The target was a beta/gamma crystallin domain-containing protein from Streptomycetaceae, possibly a single domain of it. The site lay across its beta strands and neighboring loops, and the binder was a nanobody of 120 residues. Every structure and outcome here was computed, and none was tested by experiment.

Target sequence: MNQTSCTTGDLLHIWGHYTRPLISGPSGPFEFCAANAGTMGLGIGAWVDKISTGNNDIQMNDANGATVRISRWNIVTFPNQPPNIASIQIF

Starting nanobody sequence: EVQLVESGGGLVQPGGSLRLSCAASGFTFGPLARAWFRQAPGKEREFVAESLDGFPFLYGASVVGRFTMSRDDSKNTVYLQMNSLRAEDTAVYYCAALGRDVDGDPTDYWGQGTLVTVSS

This is the structural model for those sequences.
Amino acid sequence: MNQTSCTTGDLLHIWGHYTRPLISGPSGPFEFCAANAGTMGLGIGAWVDKISTGNNDIQMNDANGATVRISRWNIVTFPNQPPNIASIQIF
Amino acid sequence: EVQLVESGGGLVQPGGSLRLSCAASGFTFGPLARAWFRQAPGKEREFVAESLDGFPFLYGASVVGRFTMSRDDSKNTVYLQMNSLRAEDTAVYYCAALGRDVDGDPTDYWGQGTLVTVSS
Repeated sequence: MNQTSCTTGDLLHIWGHYTRPLISGPSGPFEFCAANAGTMGLGIGAWVDKISTGNNDIQMNDANGATVRISRWNIVTFPNQPPNIASIQIF
Repeated sequence: EVQLVESGGGLVQPGGSLRLSCAASGFTFGPLARAWFRQAPGKEREFVAESLDGFPFLYGASVVGRFTMSRDDSKNTVYLQMNSLRAEDTAVYYCAALGRDVDGDPTDYWGQGTLVTVSS
């Protein structure tokens, strides 16, 4: 998996925000894009607000061990209860 | 006691390169993450890069494609290779580690910082 600039709609595109009170990263929004099979770790305190899978079948792995699979060419929004995601896998 | 020591900062021209080092010691448990942050005068601290065991390195949007993090576990050291430097990269660069305290809760450890100045 390669983290890339967010330039095209075929990329995995993740919008979220951090609540990292101990590691002082920005506590505000993040935006990551990636391509190719593999797994991206998001670190501690990452909450996913929106995800566009582009040309990728993916699995979100939350911090408590639950998983959610989302097939390619889908956009999913979590406006009220964003999940706390530890990693995202592209198949 | 936990210590993080940064080195490698200095003065460099725009378009130049620097490599920062951060040596770690004193962890009773291995850290959960190793990270780089930076802070320019009068600005909030900004996330730069992070290493979490079992995952590829994660980069801030302002540095992706220009900075590369690496690690040498035999020396308990992480590195930040900074290429294509710009004036906006001028900051004090901090090494950080996420560990656990005695209660098992995540806690931050920080180095003292190393100054990088990008100026013609």

Residues are numbered sequentially along each chain, not by an antibody convention. At the start, the binder's CDR2 lay against the target's strands, while its CDR3 and part of its framework met the target loop running from Arg20 to Pro26. Each design was made from, and compared with, the best one so far, which we will call the reference.

The thing to know about the first edit, Pro56Ser, is that it greatly weakened the predicted interaction. The binder's Pro56, in CDR2, had only grazed the target's Thr39, yet with serine the nanobody could not be placed reliably. So light a contact hardly explains the loss. Proline restricts the backbone, and it may have held the loop in a shape that fitted.

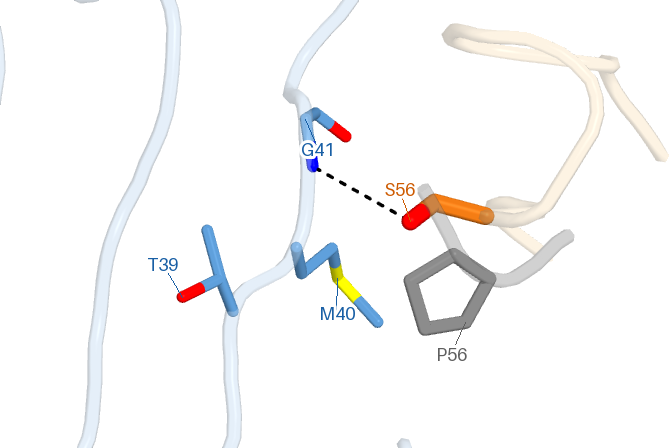
Pro56Ser near the target's Thr39, Met40 and Gly41, with the old side chain in gray, the new one in orange and target residues in blue. Only one of the repeated predictions is pictured each time, with dashes for its possible hydrogen bonds; the description keeps to bonds found in a majority of the models.

Under Leu58Trp and Tyr59Leu together, predicted affinity went down sharply. In CDR2, Leu58 had rested against the target's hydrophobic Phe32 and Leu42, while Tyr59 had touched the target's Gln3 and made a backbone hydrogen bond with it. No dependable arrangement emerged afterward, and this design alone could not tell us which edit was responsible.

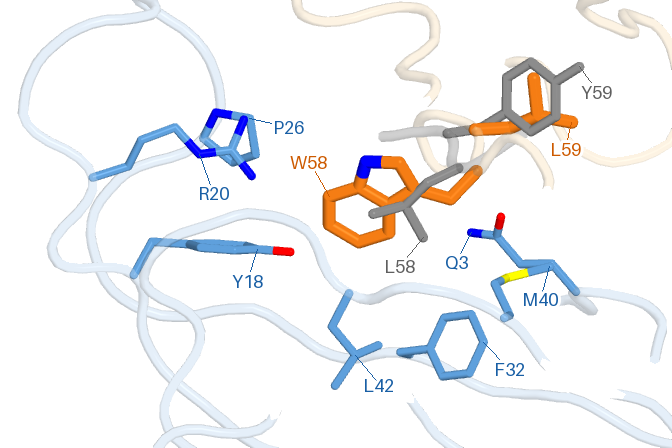
Leu58Trp and Tyr59Leu, with target residues including Gln3, Phe32, Met40 and Leu42.

When we introduced Leu52Phe and Asp108Asn, what we saw was looser predicted binding. Leu52, in CDR2, had brushed the target's Gly43. Asp108, in CDR3, had lain against the target's Leu22 and Ile23 and hydrogen-bonded to the backbone of Ile23. Asparagine keeps aspartate's size but loses its charge, which could weaken such a bond. The new complex was too uncertain, however, to separate that effect from the added bulk at 52.

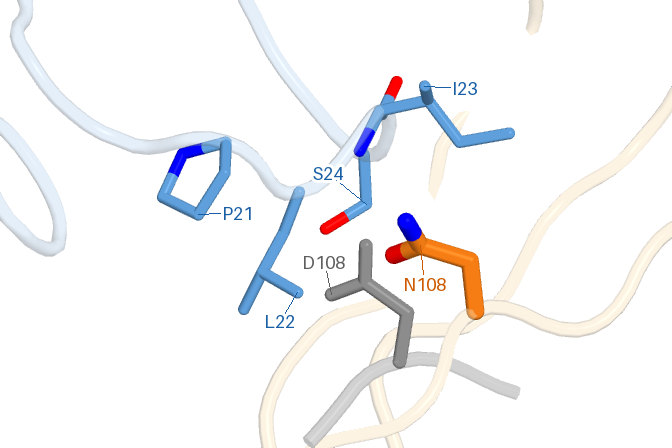
Asp108Asn beside the target's Pro21, Leu22, Ile23 and Ser24.

The model suggested that Leu52Thr left affinity lower than before. Threonine is shorter, more polar and branched close to the backbone, and with it the binder found no settled position. Leucine's faint contact with the target's Gly43 did not account for this.

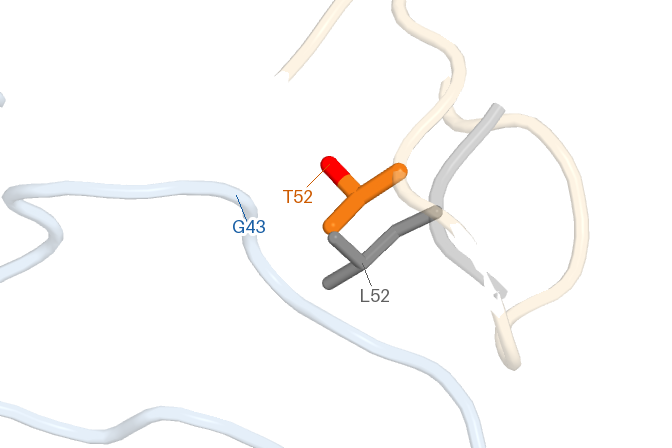
Leu52Thr next to the target's Gly43.

Owing to Leu32Ile, Leu58Phe, Tyr59Arg and Thr107Arg, the modelled complex weakened greatly. The binder's Leu32, in CDR1, had made no lasting contact, and Thr107, in CDR3, had only skimmed the target's Leu22. The other edits changed the residues meeting the target's Phe32, Leu42 and Gln3. With no trustworthy structure to inspect, the loss belonged to the set as a whole.

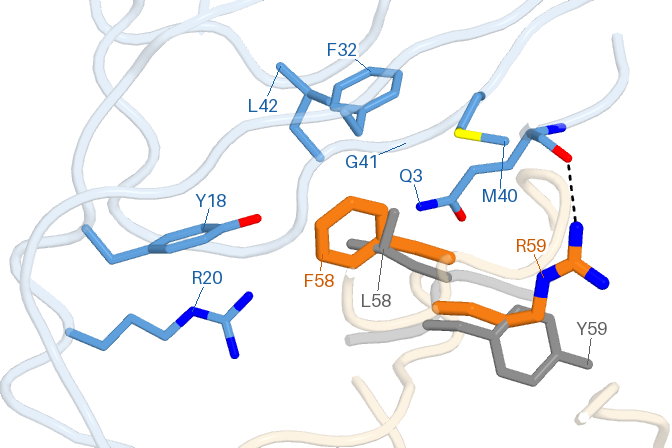
Leu58Phe and Tyr59Arg, with target residues including Gln3, Arg20, Phe32 and Leu42.

As a result of Tyr59Leu alone, predicted affinity was gained, and this design became the reference. Leucine gave up tyrosine's packing against the target's Gln3 but kept the backbone hydrogen bond, so the ring was evidently dispensable. The gain may have come from a small resettling of CDR2, since the binder's Leu58 now also reached the target's Met40, and Leu52 met the target's Ile44. In hindsight, Leu58Trp was the likely source of trouble in the earlier pair.

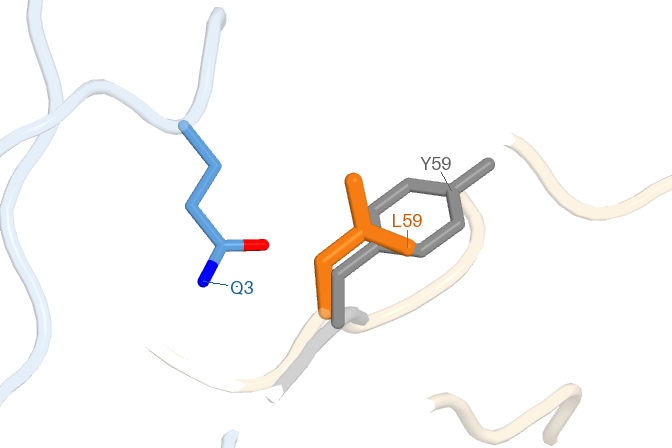
Tyr59Leu beside the target's Gln3.

The thing to know about Leu58Pro is that it severely weakened the predicted interaction. Leucine had sat against the target's Phe32, Met40 and Leu42, and without it the binder's placement became unreliable. Proline reaches less far and constrains the backbone, so it probably left that hydrophobic patch uncovered, distorted the loop, or both.

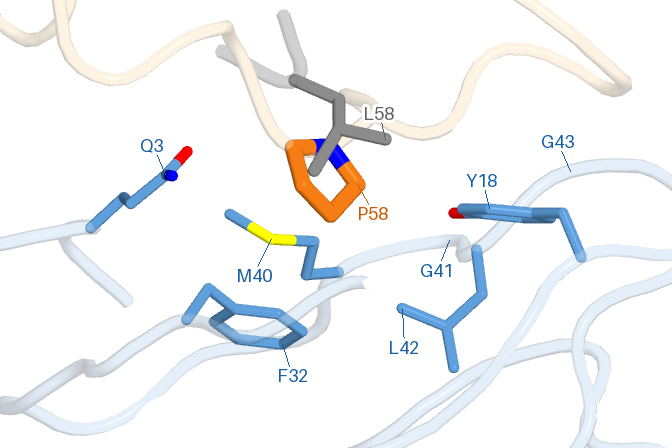
Leu58Pro among target residues including Phe32, Met40 and Leu42.

Under Leu52Phe by itself, computed affinity went down. Leucine had contacted the target's Ile44, and phenylalanine kept that contact while adding the target's Gly43. Notice that touching more of the target did not make a better design. A rigid ring may have fitted awkwardly here, though the contacts did not show why.

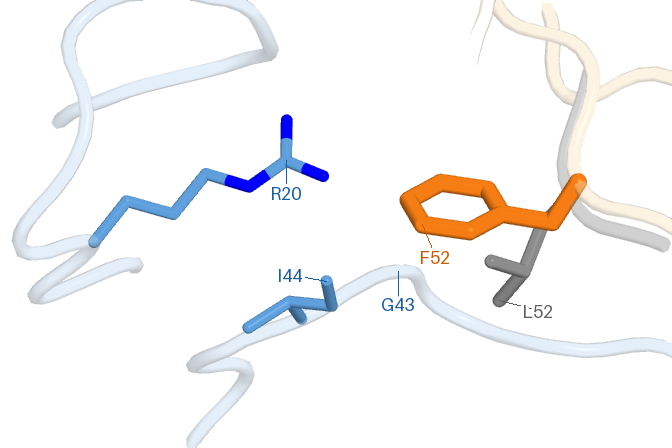
Leu52Phe with the target's Arg20, Gly43 and Ile44.

When we introduced Phe57Leu, Leu58Met, Leu59Thr and Asp108Trp, what we saw was much looser predicted binding, with no credible arrangement of the complex. In CDR2, Phe57 had lightly touched the target's Gln3 and Met40, Leu58 had covered the hydrophobic patch, and Leu59 had held the backbone bond to Gln3. Asp108 had lain along the target's Leu22 to Ser24, hydrogen-bonding to Ile23 and Ser24, a role that tryptophan is poorly suited to fill. Both regions were disturbed at once, so no single edit could be blamed.

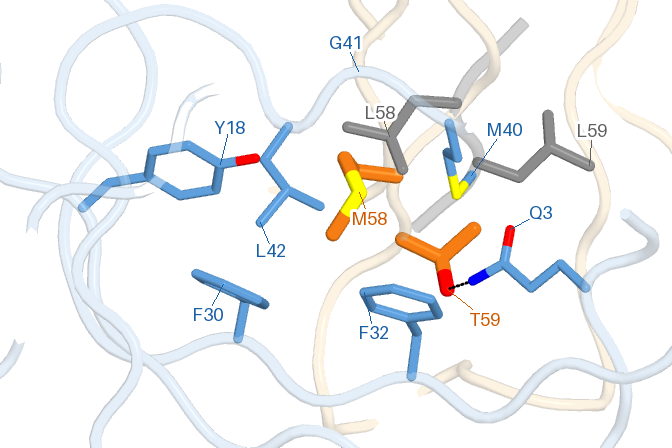
Leu58Met and Leu59Thr, with target residues including Gln3, Phe32, Met40 and Leu42.

The model suggested that Leu58Met alone left affinity lower than before. Methionine still touched the target's Leu42 but lost Phe32 and Met40. Hydrophobic character was therefore not enough, and leucine's compact, branched shape seemed to fill the patch better than a flexible, unbranched chain.

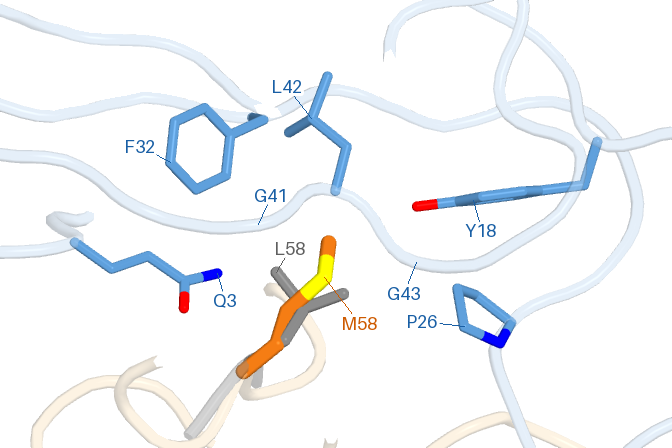
Leu58Met among target residues including Phe32, Gly41 and Leu42.

Owing to Phe55Asn, the predicted complex weakened drastically. The binder's Phe55, in CDR2, had lain over the target's Met40, Gly41 and Ser87, and with asparagine no reliable placement remained. Glycine leaves a strand's backbone exposed, offering a flat surface for an aromatic ring. A small polar amide probably could not cover it.

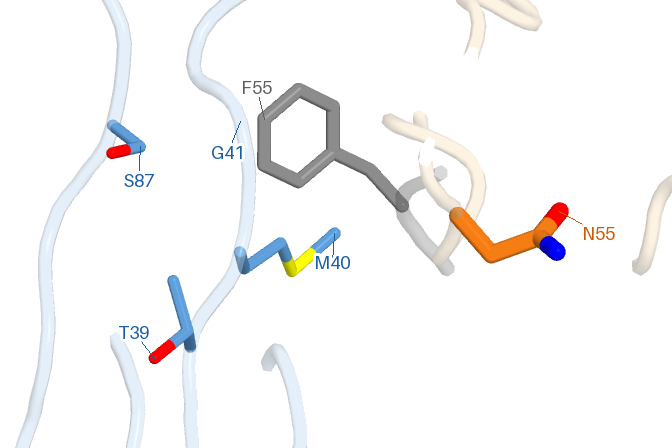
Phe55Asn against the target's Thr39, Met40, Gly41 and Ser87.

As a result of Leu58Phe and Asp108Gly, a great deal of predicted affinity was lost, and the structure became too uncertain to read. Phenylalanine put a larger ring where leucine had met the target's Phe32, Met40 and Leu42. Glycine removed the side chain that had lain along the target's Leu22 to Ser24. Either could have done the damage.

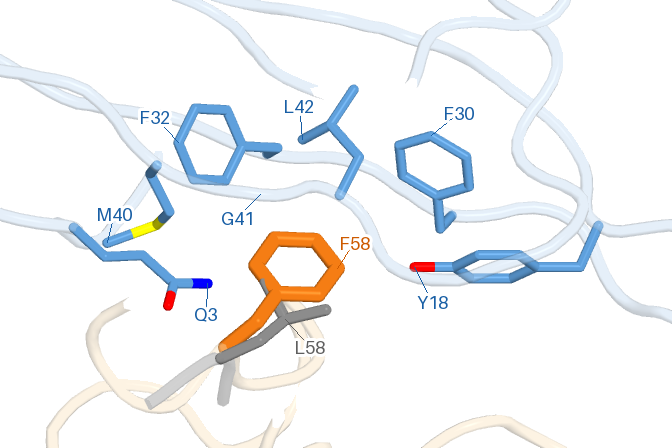
Leu58Phe among target residues including Phe32, Met40 and Leu42.

The thing to know about Ala35Ser, Glu50Ser, Phe55Ser and Ala97His is that together they greatly weakened the predicted interaction. The binder's Ala35 had made no regular contact, Glu50 had lightly touched the target's Pro26, Gly43 and Ile44, and Ala97 had grazed the target's Ser24. No clear binding position survived. Losing the Phe55 ring was a plausible cause, given the asparagine result, but the other edits could have contributed.

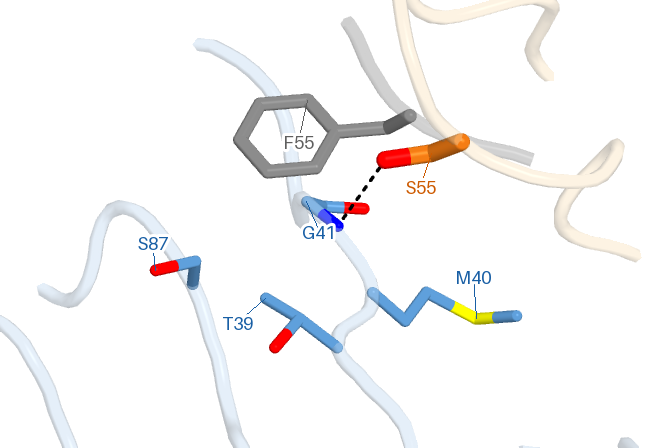
Phe55Ser against the target's Thr39, Met40, Gly41 and Ser87.

Under Gly99Gln and Pro106Glu, both in CDR3, predicted affinity went up, and the pair was carried into a new reference. Position 99 made no steady contact before or after. Pro106 had just brushed the target's Leu22, whereas Glu106 formed a salt bridge with the target's Arg20. The binder's Phe37 and Leu98 also gained contact with the target's Ile23, while Trp110 lost it, and Asp108 lost its packing and backbone hydrogen bond with the target's Ser24. Pairing opposite charges was the most natural explanation, although neither edit was tried alone.

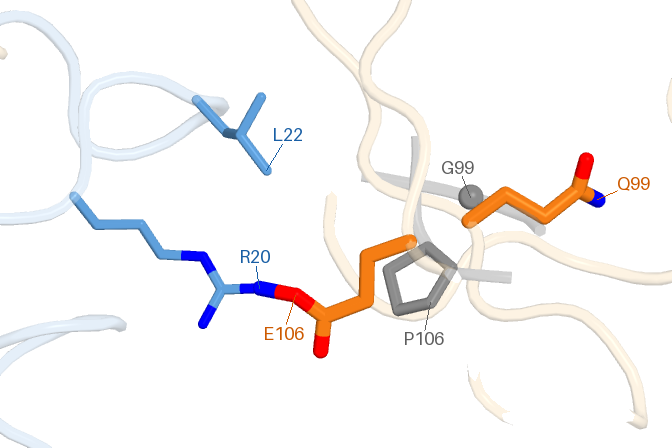
Pro106Glu and Gly99Gln, with the target's Arg20 and Leu22.

When we introduced Gly30Asp, Leu52Gln, Gly54Pro and Val102Arg, what we saw was tighter predicted binding, and all of them joined the reference. Positions 30 in CDR1, 54 in CDR2 and 102 in CDR3 made no sustained contact in either design. Gln52 lay against the target's Ile44 as leucine had, and the binder's Leu32 newly reached Ile44 too. Replacing glycines may have steadied the loops, but the credit could not be divided.

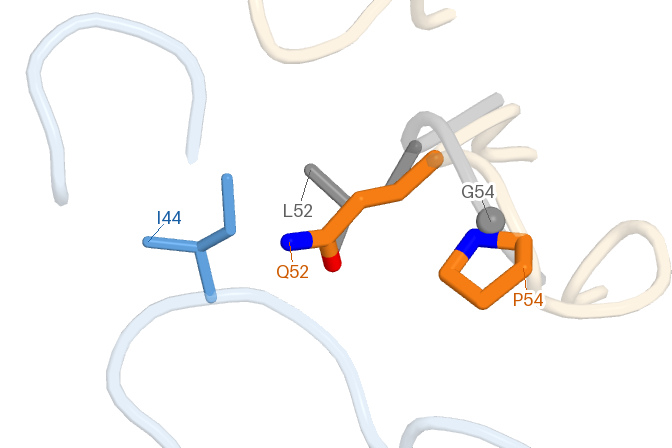
Leu52Gln and Gly54Pro, with the target's Ile44.

The model suggested that Glu50Tyr and Glu106Gln left affinity lower than before, so the reference stood. Tyr50, in CDR2, kept glutamate's contact with the target's Gly43 and added a hydrogen bond to the backbone of Ile44. Asp108 also regained its bond to the backbone of the target's Ser24. Neutral Gln106, however, lost the salt bridge to the target's Arg20 and merely grazed Ile44. The new hydrogen bonds apparently did not repay that loss, though tyrosine may have carried a cost of its own.

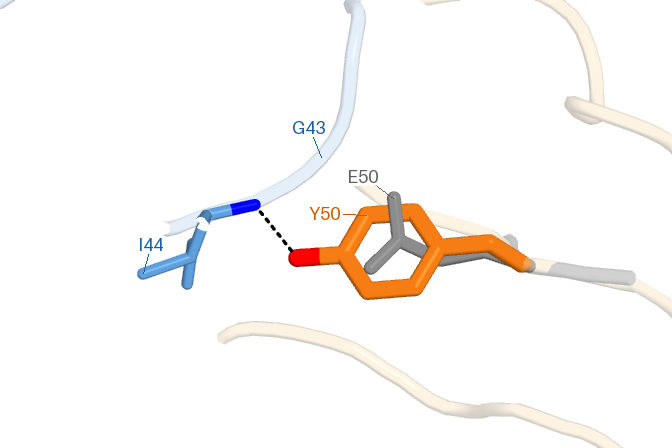
Glu50Tyr beside the target's Gly43 and Ile44.

The best design overall thus carried Gly30Asp, Leu52Gln, Gly54Pro, Tyr59Leu, Gly99Gln, Val102Arg and Pro106Glu. It was predicted to bind far better than the starting nanobody, with moderate confidence in the modelled interface.

Final nanobody sequence: EVQLVESGGGLVQPGGSLRLSCAASGFTFDPLARAWFRQAPGKEREFVAESQDPFPFLLGASVVGRFTMSRDDSKNTVYLQMNSLRAEDTAVYYCAALQRDRDGDETDYWGQGTLVTVSS

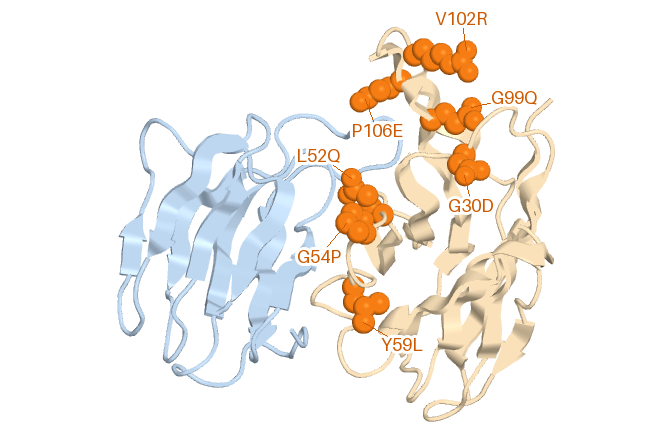
The whole final complex, with the target in pale blue, the binder in pale orange and the side chains that differ from the start as orange spheres.

What the predictions favored against this target was, first, a well-shaped hydrophobic CDR2. That meant an aromatic ring at binder position 55 over the target's Thr39 to Gly41 and Ser87, proline at 56, and leucine at 58 against the target's Phe32 and Leu42. At 59, leucine was preferred to tyrosine and kept the backbone bond to the target's Gln3. The target's Ile44 was met by the binder's Leu32, Ala33, Leu98 and Gln52, while the framework's Phe37 covered the target's Ser24 to Pro26 and Val64 covered its Gln3 to Ser5. In CDR3, the predictions favored an acidic side chain at 106 facing the target's Arg20. They also leaned toward keeping Asp108 beside the target's Ile23, though it was never changed alone. They argued against small polar residues at 55, serine at 56, threonine or phenylalanine at 52, and every replacement tried for Leu58, with the clearest evidence against proline and methionine.